Side-chain changes in a nanobody designed against a Devosia FDX-ACB domain-containing protein

The target was an FDX-ACB domain-containing protein from Devosia, represented by a sequence that may be a single domain of it. The site lay on helices rich in acidic residues, interspersed with alanines, leucines, tyrosines and arginines. All effects on binding were estimated from computed structures, and none was tested by experiment.

Target sequence: MRDYVDTLSEELIARYKLHLETFMVDLWSSAGMIEFRVGFALRSEHKLHGFTLKVGAEEAITPAERRAVIDAVFLEIEDQLDEAISSNLLELN

Starting nanobody (VHH, 115 residues): QVQLQESGGGLVQAGGSLRLSCAVSGITTDRYLVYWYRQAPGKQRELVAIINSRNSPTYADSAKGRFTISRDNTKNTVYLQMDNLKPEDTAVYYCNAYYKGQHYWGQGTQVTVSS

Here is the predicted structure of the unmutated complex.
């Protein structure tokens, strides 16, 4: 699970390299839940963005299911990044 | 509204091939995941394959080496090529799209593999 998250993080950092100052994803497990704690900062902002995504552990039993969950989490991260970038561009004019 | 429609199911002899299609409408970008699931009578639904927004596939162990998932973003259609079919592949096959935090299901298409 962690090594696939690292792979997608490296790809995301490369893809957003012109905009992205800082990016991190932490995994946290507790009974019944998997937490993805996401943080990023854009080069053009003074604001740190952060959010948590939670998935029931029963949704990630097989290796294929675990990869699917991580893919879905990274779609949400990309949406948050794109929204933050778009809001920044409108403000910069 | 997001809609998924499976097609391409049918009756085939063991060792044969089928190509399933999942037409996705109501999404104007390629930023979504597509899953293929199957459910045989009396069994739990099981994951078969996934294709992400960058055309990277992932397969369940039961599908590896025999099934190929692919995606044509110009047609908003996802395919499941199933080769060397076996009677245990008999099931209703469902596609599912994950888009903007939600899952959308098709109605399913029946695949029946006779010996």
């Amino acid at each position: 699970m962690r090594d696939y998250v690292d792979t997608l993080s490296e790809e995301l950092i490369a893809r957003y390299k012109l905009h992205l100052e800082t990016f991190m994803v932490d995994l946290w497990s507790s009974a019944g839940m998997i937490e993805f704690r996401v943080g990023f900062a854009l080069r053009s902002e003074h604001k740190l963005h952060g959010f948590t995504l939670k998935v029931g552990a029963e949704e990630a039993i097989t290796p294929a299911e675990r990869r699917a969950v991580i893919d879905a989490v990274f779609l949400e991260i990309e949406d948050q990044l794109d929204e933050a970038i778009s809001s920044n561009l409108l403000e910069l004019n | 509204q997001v809609q998924l429609q499976e097609s391409g199911g049918g009756l085939v002899q063991a060792g044969g091939s089928l190509r399933l299609s999942c037409a996705v409408s109501g999404i104007t970008t390629d930023r979504y995941l597509v899953y293929w699931y199957r459910q045989a009578p009396g069994k739990q639904r099981e994951l078969v394959a996934i294709i992400n927004s960058r055309n990277s596939p992932t397969y369940a162990d039961s599908a590896k080496g025999r099934f190929t998932i692919s995606r044509d973003n110009t047609k908003n259609t996802v395919y499941l090529q199933m080769d060397n079919l076996k009677p245990e592949d008999t099931a209703v096959y469902y596609c599912n799209a994950y888009y903007k935090g939600q899952h959308y299901w098709g109605q399913g298409t029946q695949v029946t593999v006779s010996s």

Residues are numbered sequentially along each chain, not by an antibody scheme. In the starting model, binder Arg31 in CDR1 formed salt bridges with target Glu78, Asp79 and Asp82. Binder Leu33 and Tyr98 shared a patch around target Ala72 and Leu75, while binder Tyr35 and Ile50 rested on target Ala68. Binder Leu47 and Thr58 lay around target Ala64, and binder Asn52 met target Asp71. Each mutant was made from, and compared with, the working design, meaning the best design up to that point.

The first mutant, R54Y in CDR2, made the modelled interaction much stronger. The arginine had formed a salt bridge with target Glu78, but it also lay against the like charge of target Arg15. Tyrosine hydrogen-bonded to Glu78 and packed among target Leu8, Glu11, Leu12, Arg15 and Glu78. Binder Arg31 also gained contact with Arg15, and binder Ser53 gained a backbone hydrogen bond to it. The ring probably helped both by relieving repulsion and by covering nonpolar surface. This mutant became the working design.

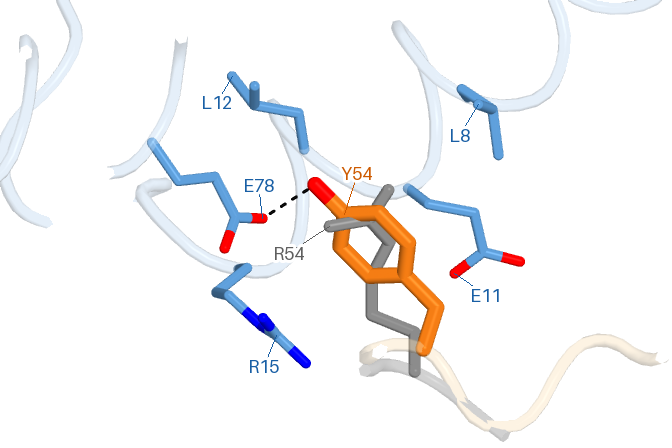
R54Y among target Leu8, Glu11, Leu12, Arg15 and Glu78, with the old binder laid onto the new pose, the old side chain in gray, the new one in orange and target residues in blue. Here and below, any dashes link polar atoms that lie close in one sampled model; some don't hold up in repeat predictions, and the text doesn't count them.

Combining Y32F with S53G was predicted to destabilize the complex greatly. Binder residue 32 only grazed target Leu75 with either ring. Glycine at 53 kept the backbone hydrogen bond to target Arg15 but lost the one made by the serine side chain, and binder Arg31 lost its salt bridge to target Glu78. A more flexible, less anchored CDR2 was a plausible cause, though the two changes were not separated. Neither was kept.

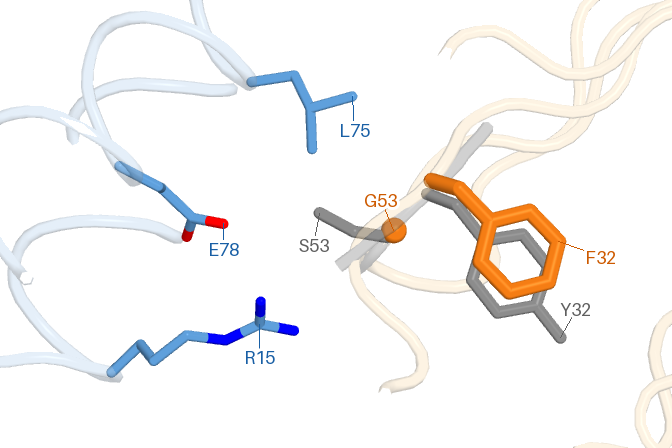
S53G and Y32F with target Arg15, Leu75 and Glu78.

With Y54A, the modelled interaction became much weaker, and the mutant could not be placed reliably on the target. A methyl group presumably could not fill the space the tyrosine had occupied beside target Leu8 and Leu12, and it offered no hydrogen bond to target Glu78. Tyr54 stayed in the working design.

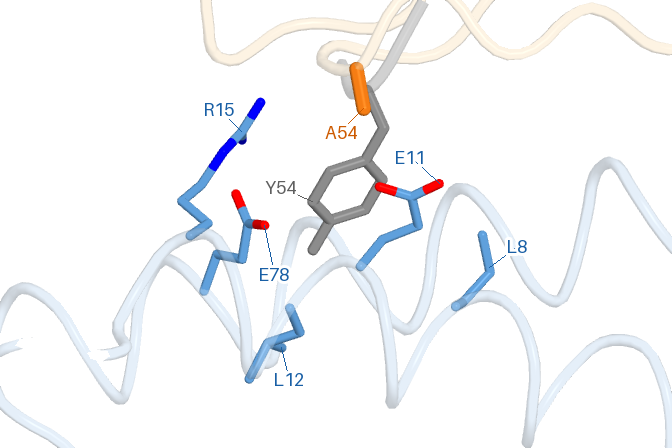
Y54A laid onto the earlier design's pose, with target Leu8, Glu11, Leu12, Arg15 and Glu78.

The double mutant Y35M and T58E left the predicted stability about the same. Methionine at 35, like tyrosine, only brushed target Ala68. Glutamate at 58 lay against target Ala64 and Arg67 as threonine had, without forming a salt bridge to the arginine. Binder Ser56 gained hydrogen bonding to Arg67, but no net benefit followed, and the pair was not carried forward.

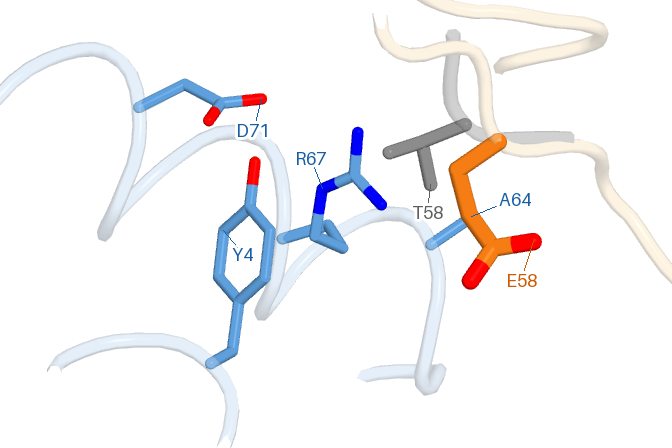
T58E with target Tyr4, Ala64, Arg67 and Asp71.

G101K, in CDR3, was predicted to stabilize the complex. Glycine had scarcely reached target Glu76, whereas lysine formed a salt bridge with it. A long, positively charged side chain seemed to suit this acidic part of the site, and the change joined R54Y in the working design.

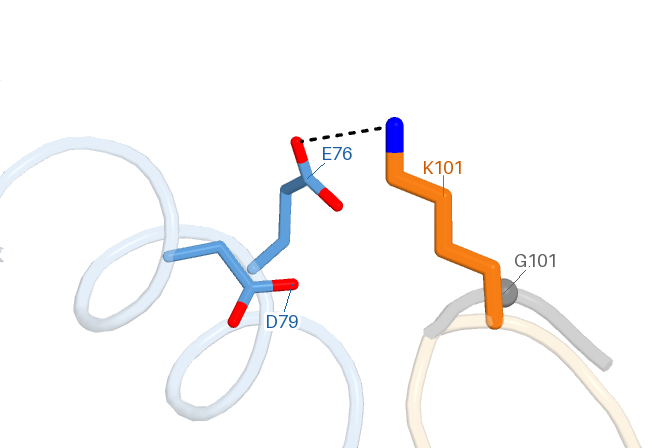
G101K with target Glu76 and Asp79.

Y59F made no appreciable difference to the modelled interaction. This CDR2 residue had only glancing contact with target Ala64 before and after, so its hydroxyl apparently contributed little to the interface. The working design kept the tyrosine.

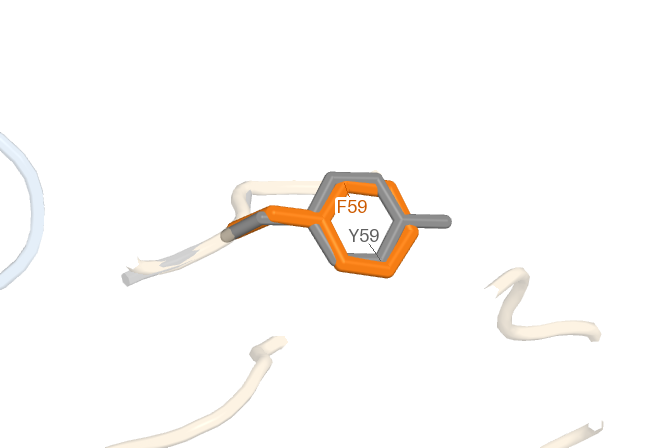
Y59F, with no target residue close enough to be drawn.

The modelled interaction weakened sharply with N52H, also in CDR2. Asparagine had hydrogen-bonded to target Tyr4 and Asp71 while sitting against the latter. The histidine mutant gave no dependable pose, so its contacts could not be read. The larger, rigid ring may have been unable to reproduce the bonding geometry of the small amide, and the change was dropped.

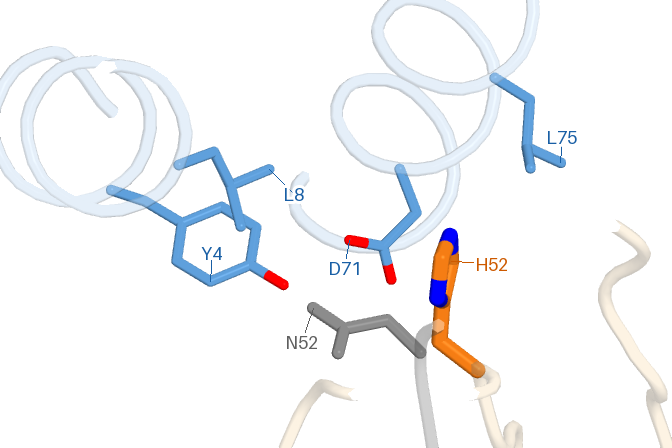
N52H with target Tyr4, Leu8, Asp71 and Leu75.

Together, L33Y and Y98T were predicted to destabilize the complex severely. Binder Leu33 had covered target Asp71, Ala72 and Leu75, with binder Tyr98 joining it on Ala72 and Leu75. The mutant's position on the target was uncertain. One change may have crowded this shared patch while the other uncovered it, but their individual effects were unknown. Both original residues stayed.

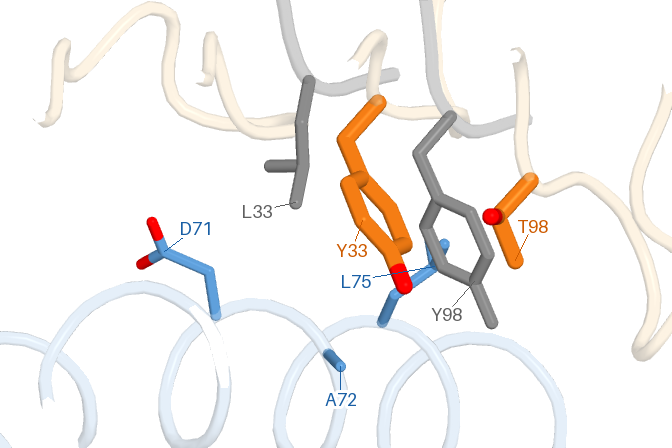
L33Y and Y98T with target Asp71, Ala72 and Leu75.

Y54N gave a much weaker modelled interaction, again without a trustworthy pose. Asparagine can form hydrogen bonds, but it is short and polar, and it probably could not replace the ring's packing on target Leu8, Glu11, Leu12 and Arg15. Alongside Y54A, this suggested that the position needed nonpolar bulk. The change was discarded.

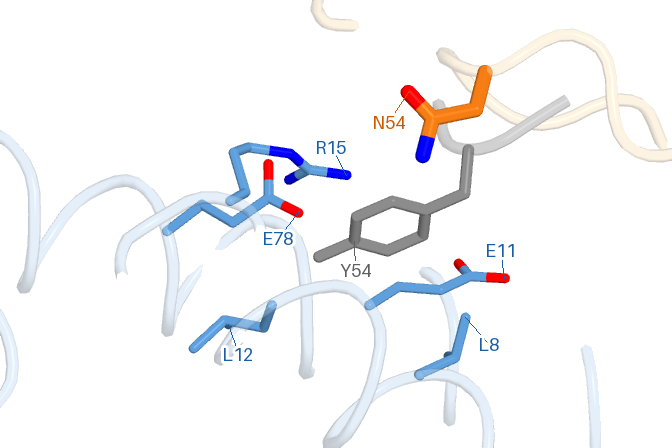
Y54N with target Leu8, Glu11, Leu12, Arg15 and Glu78.

A large predicted destabilization followed L33Q in CDR1. Glutamine still lay against target Asp71 and Leu75 but lost the leucine's contact with target Ala72. Because the two side chains are similar in size, the likely cost was placing a polar amide on a largely nonpolar patch without a hydrogen bond to the target in return. Binder Leu33 was retained.

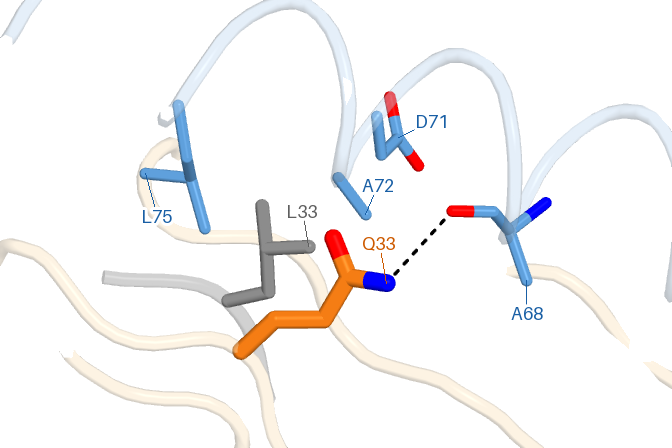
L33Q with target Ala68, Asp71, Ala72 and Leu75.

With Y35L and H103R together, the modelled interaction became stronger. The contacts did not explain why. Binder residue 35 still only skimmed target Ala68, neither histidine nor arginine at 103 touched the target consistently, and binder Lys101 lost its salt bridge to target Glu76 while staying against it. Extra positive charge might have suited the acidic target, but neither change could be credited alone. Both entered the working design.

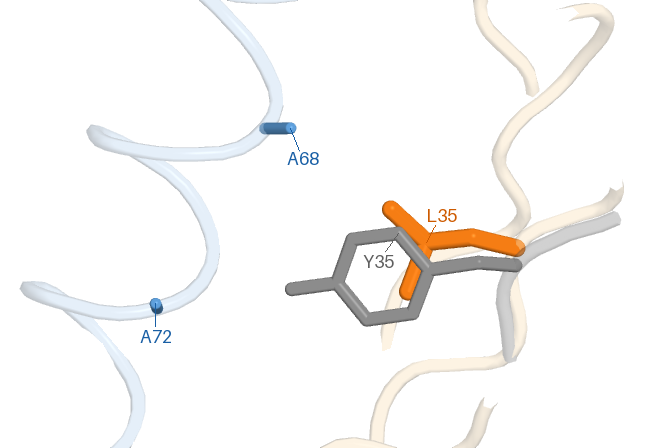
Y35L with target Ala68 and Ala72.

S53E was predicted to destabilize the complex. Glutamate preserved the backbone hydrogen bond to target Arg15 and added packing on target Leu75 and Glu78, but it gave up the serine's side-chain bond to Arg15 and brought a negative charge close to Glu78. Binder Arg31 also shifted its packing from Arg15 to Glu78. Repulsion and the missing bond probably outweighed the added contact, and the serine stayed.

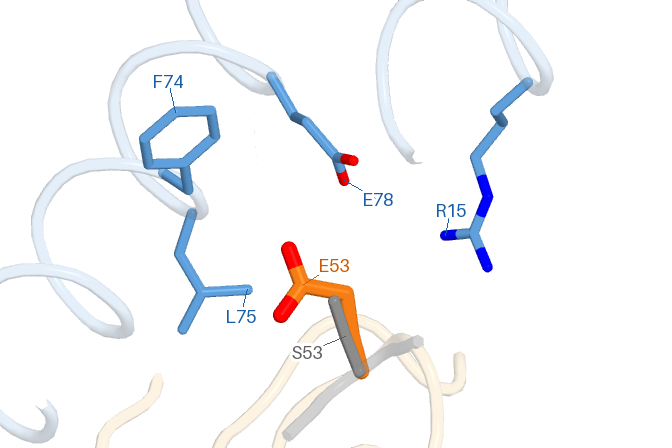
S53E with target Arg15, Phe74, Leu75 and Glu78.

N52R made the modelled interaction much weaker. Arginine formed a salt bridge with target Asp71, but the asparagine's hydrogen bonds to target Tyr4 and Asp71 were gone. The losses spread: binder Arg31 no longer packed on target Arg15, binder Ser53 lost its backbone bond to that residue, and binder Tyr54 came away from target Leu8. As with histidine, a larger side chain seemed to fit poorly here, even with a complementary charge. The change was not kept.

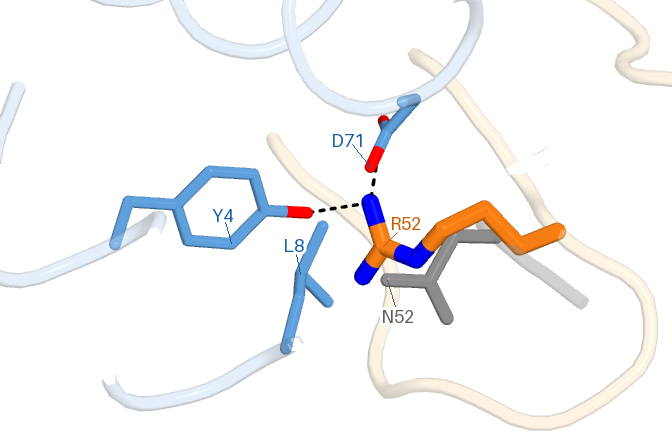
N52R with target Tyr4, Leu8 and Asp71.

The K101H mutant was predicted to form a far less stable complex. Histidine remained against target Glu76 and also reached target Leu53, so the contacts alone did not account for the size of the loss. Histidine is mostly uncharged at neutral pH, and it may have put a rigid ring beside the glutamate without lysine's compensating attraction. The working design kept Lys101.

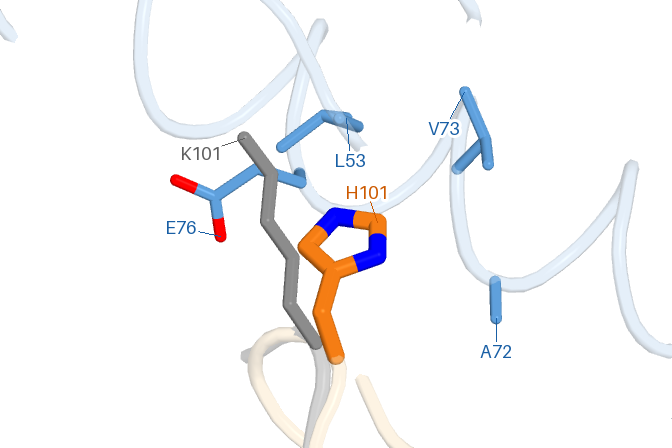
K101H with target Leu53, Ala72, Val73 and Glu76, the old binder laid onto the new pose.

Y98M, in CDR3, weakened the modelled interaction. Methionine held on to target Ala72 but lost the tyrosine's packing on target Leu75 and its hydrogen bond to target Glu76. Binder Leu33 also parted from Leu75. A new hydrogen bond from binder Ser53 to target Glu78 and a restored salt bridge from binder Lys101 to Glu76 apparently did not make up for this, and the tyrosine was retained.

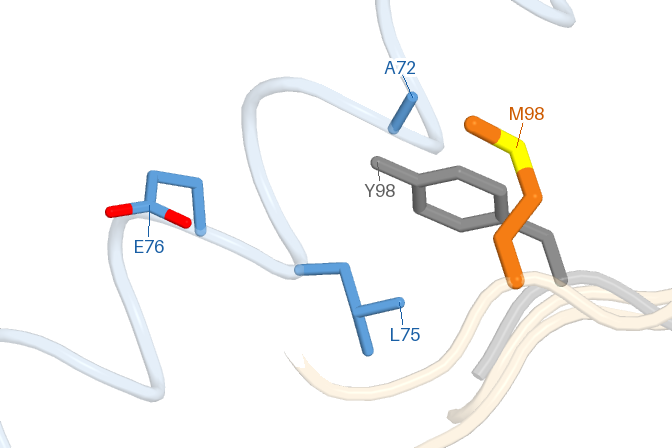
Y98M with target Ala72, Leu75 and Glu76.

Predicted stability fell with R31L. Although the binder's arginine lay against the like charge of target Arg15, it had hydrogen-bonded to target Tyr16 and formed salt bridges with target Glu78 and Asp82. Leucine merely rested on Glu78. Here the polar network seemed to be worth more than relief from the repulsion, so Arg31 stayed.

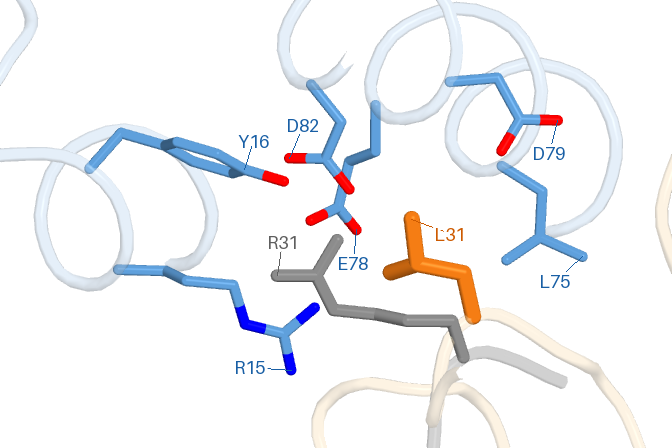
R31L with target Arg15, Tyr16, Glu78, Asp79 and Asp82.

Pairing R31N with the reversion L35Y made the modelled interaction much weaker. Asparagine touched target Glu78 and hydrogen-bonded to target Asp79 but could form no salt bridges, and the restored tyrosine had no consistent target contact. Binder Ser53, Pro57 and Thr58 gained hydrogen bonds, while binder Leu47, Tyr54 and Tyr98 lost their respective links to target Glu65, Leu8 and Glu76. The result was consistent with a need for charge at 31, though the reversion may have contributed. Neither change was adopted.

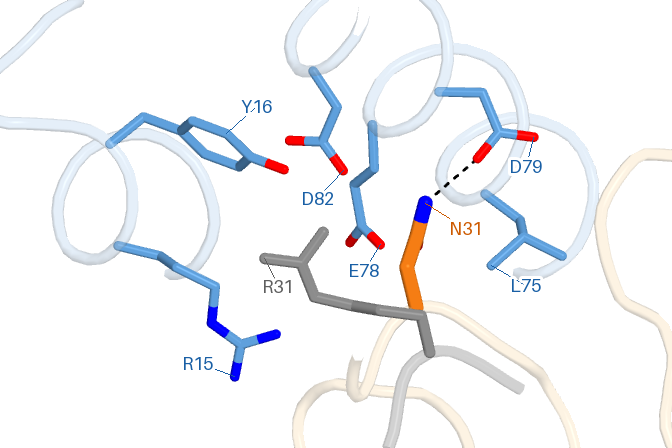
R31N with target Arg15, Tyr16, Glu78, Asp79 and Asp82.

The mutant carrying D30S and T58P was predicted to destabilize the complex. Serine at 30 lost what had been a marginal contact with target Arg15. Proline at 58 hardly reached target Arg67, whereas threonine had packed on both it and target Ala64. Binder Ile50 gained contact with Arg67, and binder Asn55 and Ser56 gained backbone hydrogen bonds to target Glu11, but binder Leu33 and Leu47 left target Leu75 and Glu65, respectively. The binder may have shifted on the helices, though the effect could not be assigned to either change. Both were dropped.

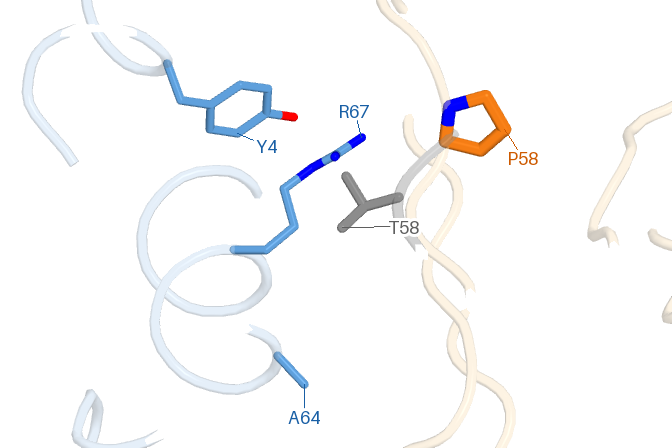
T58P with target Tyr4, Ala64 and Arg67.

With Y54L, the modelled interaction became weaker. Leucine packed against the same target residues as tyrosine, namely Leu8, Glu11, Leu12, Arg15 and Glu78, but could not hydrogen-bond to Glu78. Binder Arg31 and Ser53 gained contacts with that glutamate, while binder Tyr98 lost its bond to target Glu76. The loss was milder than with alanine or asparagine, suggesting that nonpolar bulk supplied much of the benefit at 54 and that the ring and its hydroxyl added more. The tyrosine stayed.

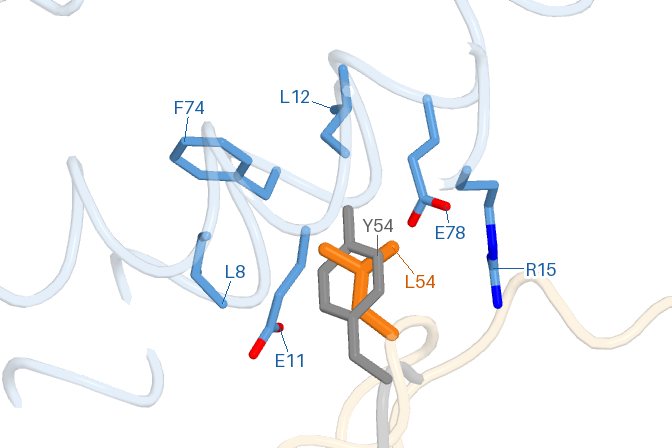
Y54L with target Leu8, Glu11, Leu12, Arg15, Phe74 and Glu78.

The best design overall carried Y35L, R54Y, G101K and H103R. Its modelled interaction was much stronger than that of the starting nanobody, and its interface was predicted with confidence.

Final sequence: QVQLQESGGGLVQAGGSLRLSCAVSGITTDRYLVLWYRQAPGKQRELVAIINSYNSPTYADSAKGRFTISRDNTKNTVYLQMDNLKPEDTAVYYCNAYYKKQRYWGQGTQVTVSS

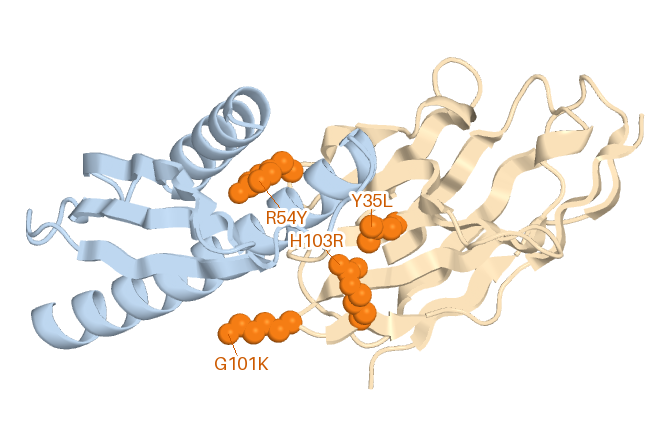
The whole final complex, with the target in pale blue, the binder in pale orange and the side chains that differ from the start as orange spheres.

Against this target, the predictions favored a large, uncharged side chain at binder position 54, lying on target Leu8, Glu11, Leu12 and Arg15. Tyrosine, which also hydrogen-bonded to target Glu78, was the best of those tried. Beside it they favored small polar residues, with binder Asn52 bonding to target Tyr4 and Asp71 and binder Ser53 to target Arg15. The patch at target Ala72 and Leu75 was best covered by binder Leu33 and Tyr98. Positive charge was preferred at binder position 31, facing target Glu78 and Asp82, and at 101, facing target Glu76. Binder Leu47, Ile50 and Thr58 completed the packing around target Ala64 and Ala68, while binder Leu35 and Arg103 were supported only as a pair.

The predictions disfavored short or positively charged side chains at binder position 54, larger ones at 52, an acid at 53 and a polar amide at 33. They also argued against giving up the tyrosine at 98 or the charges at 31 and 101. An added salt bridge or hydrogen bond was not enough to strengthen the modelled interaction when it came at the expense of packing on the target's leucines.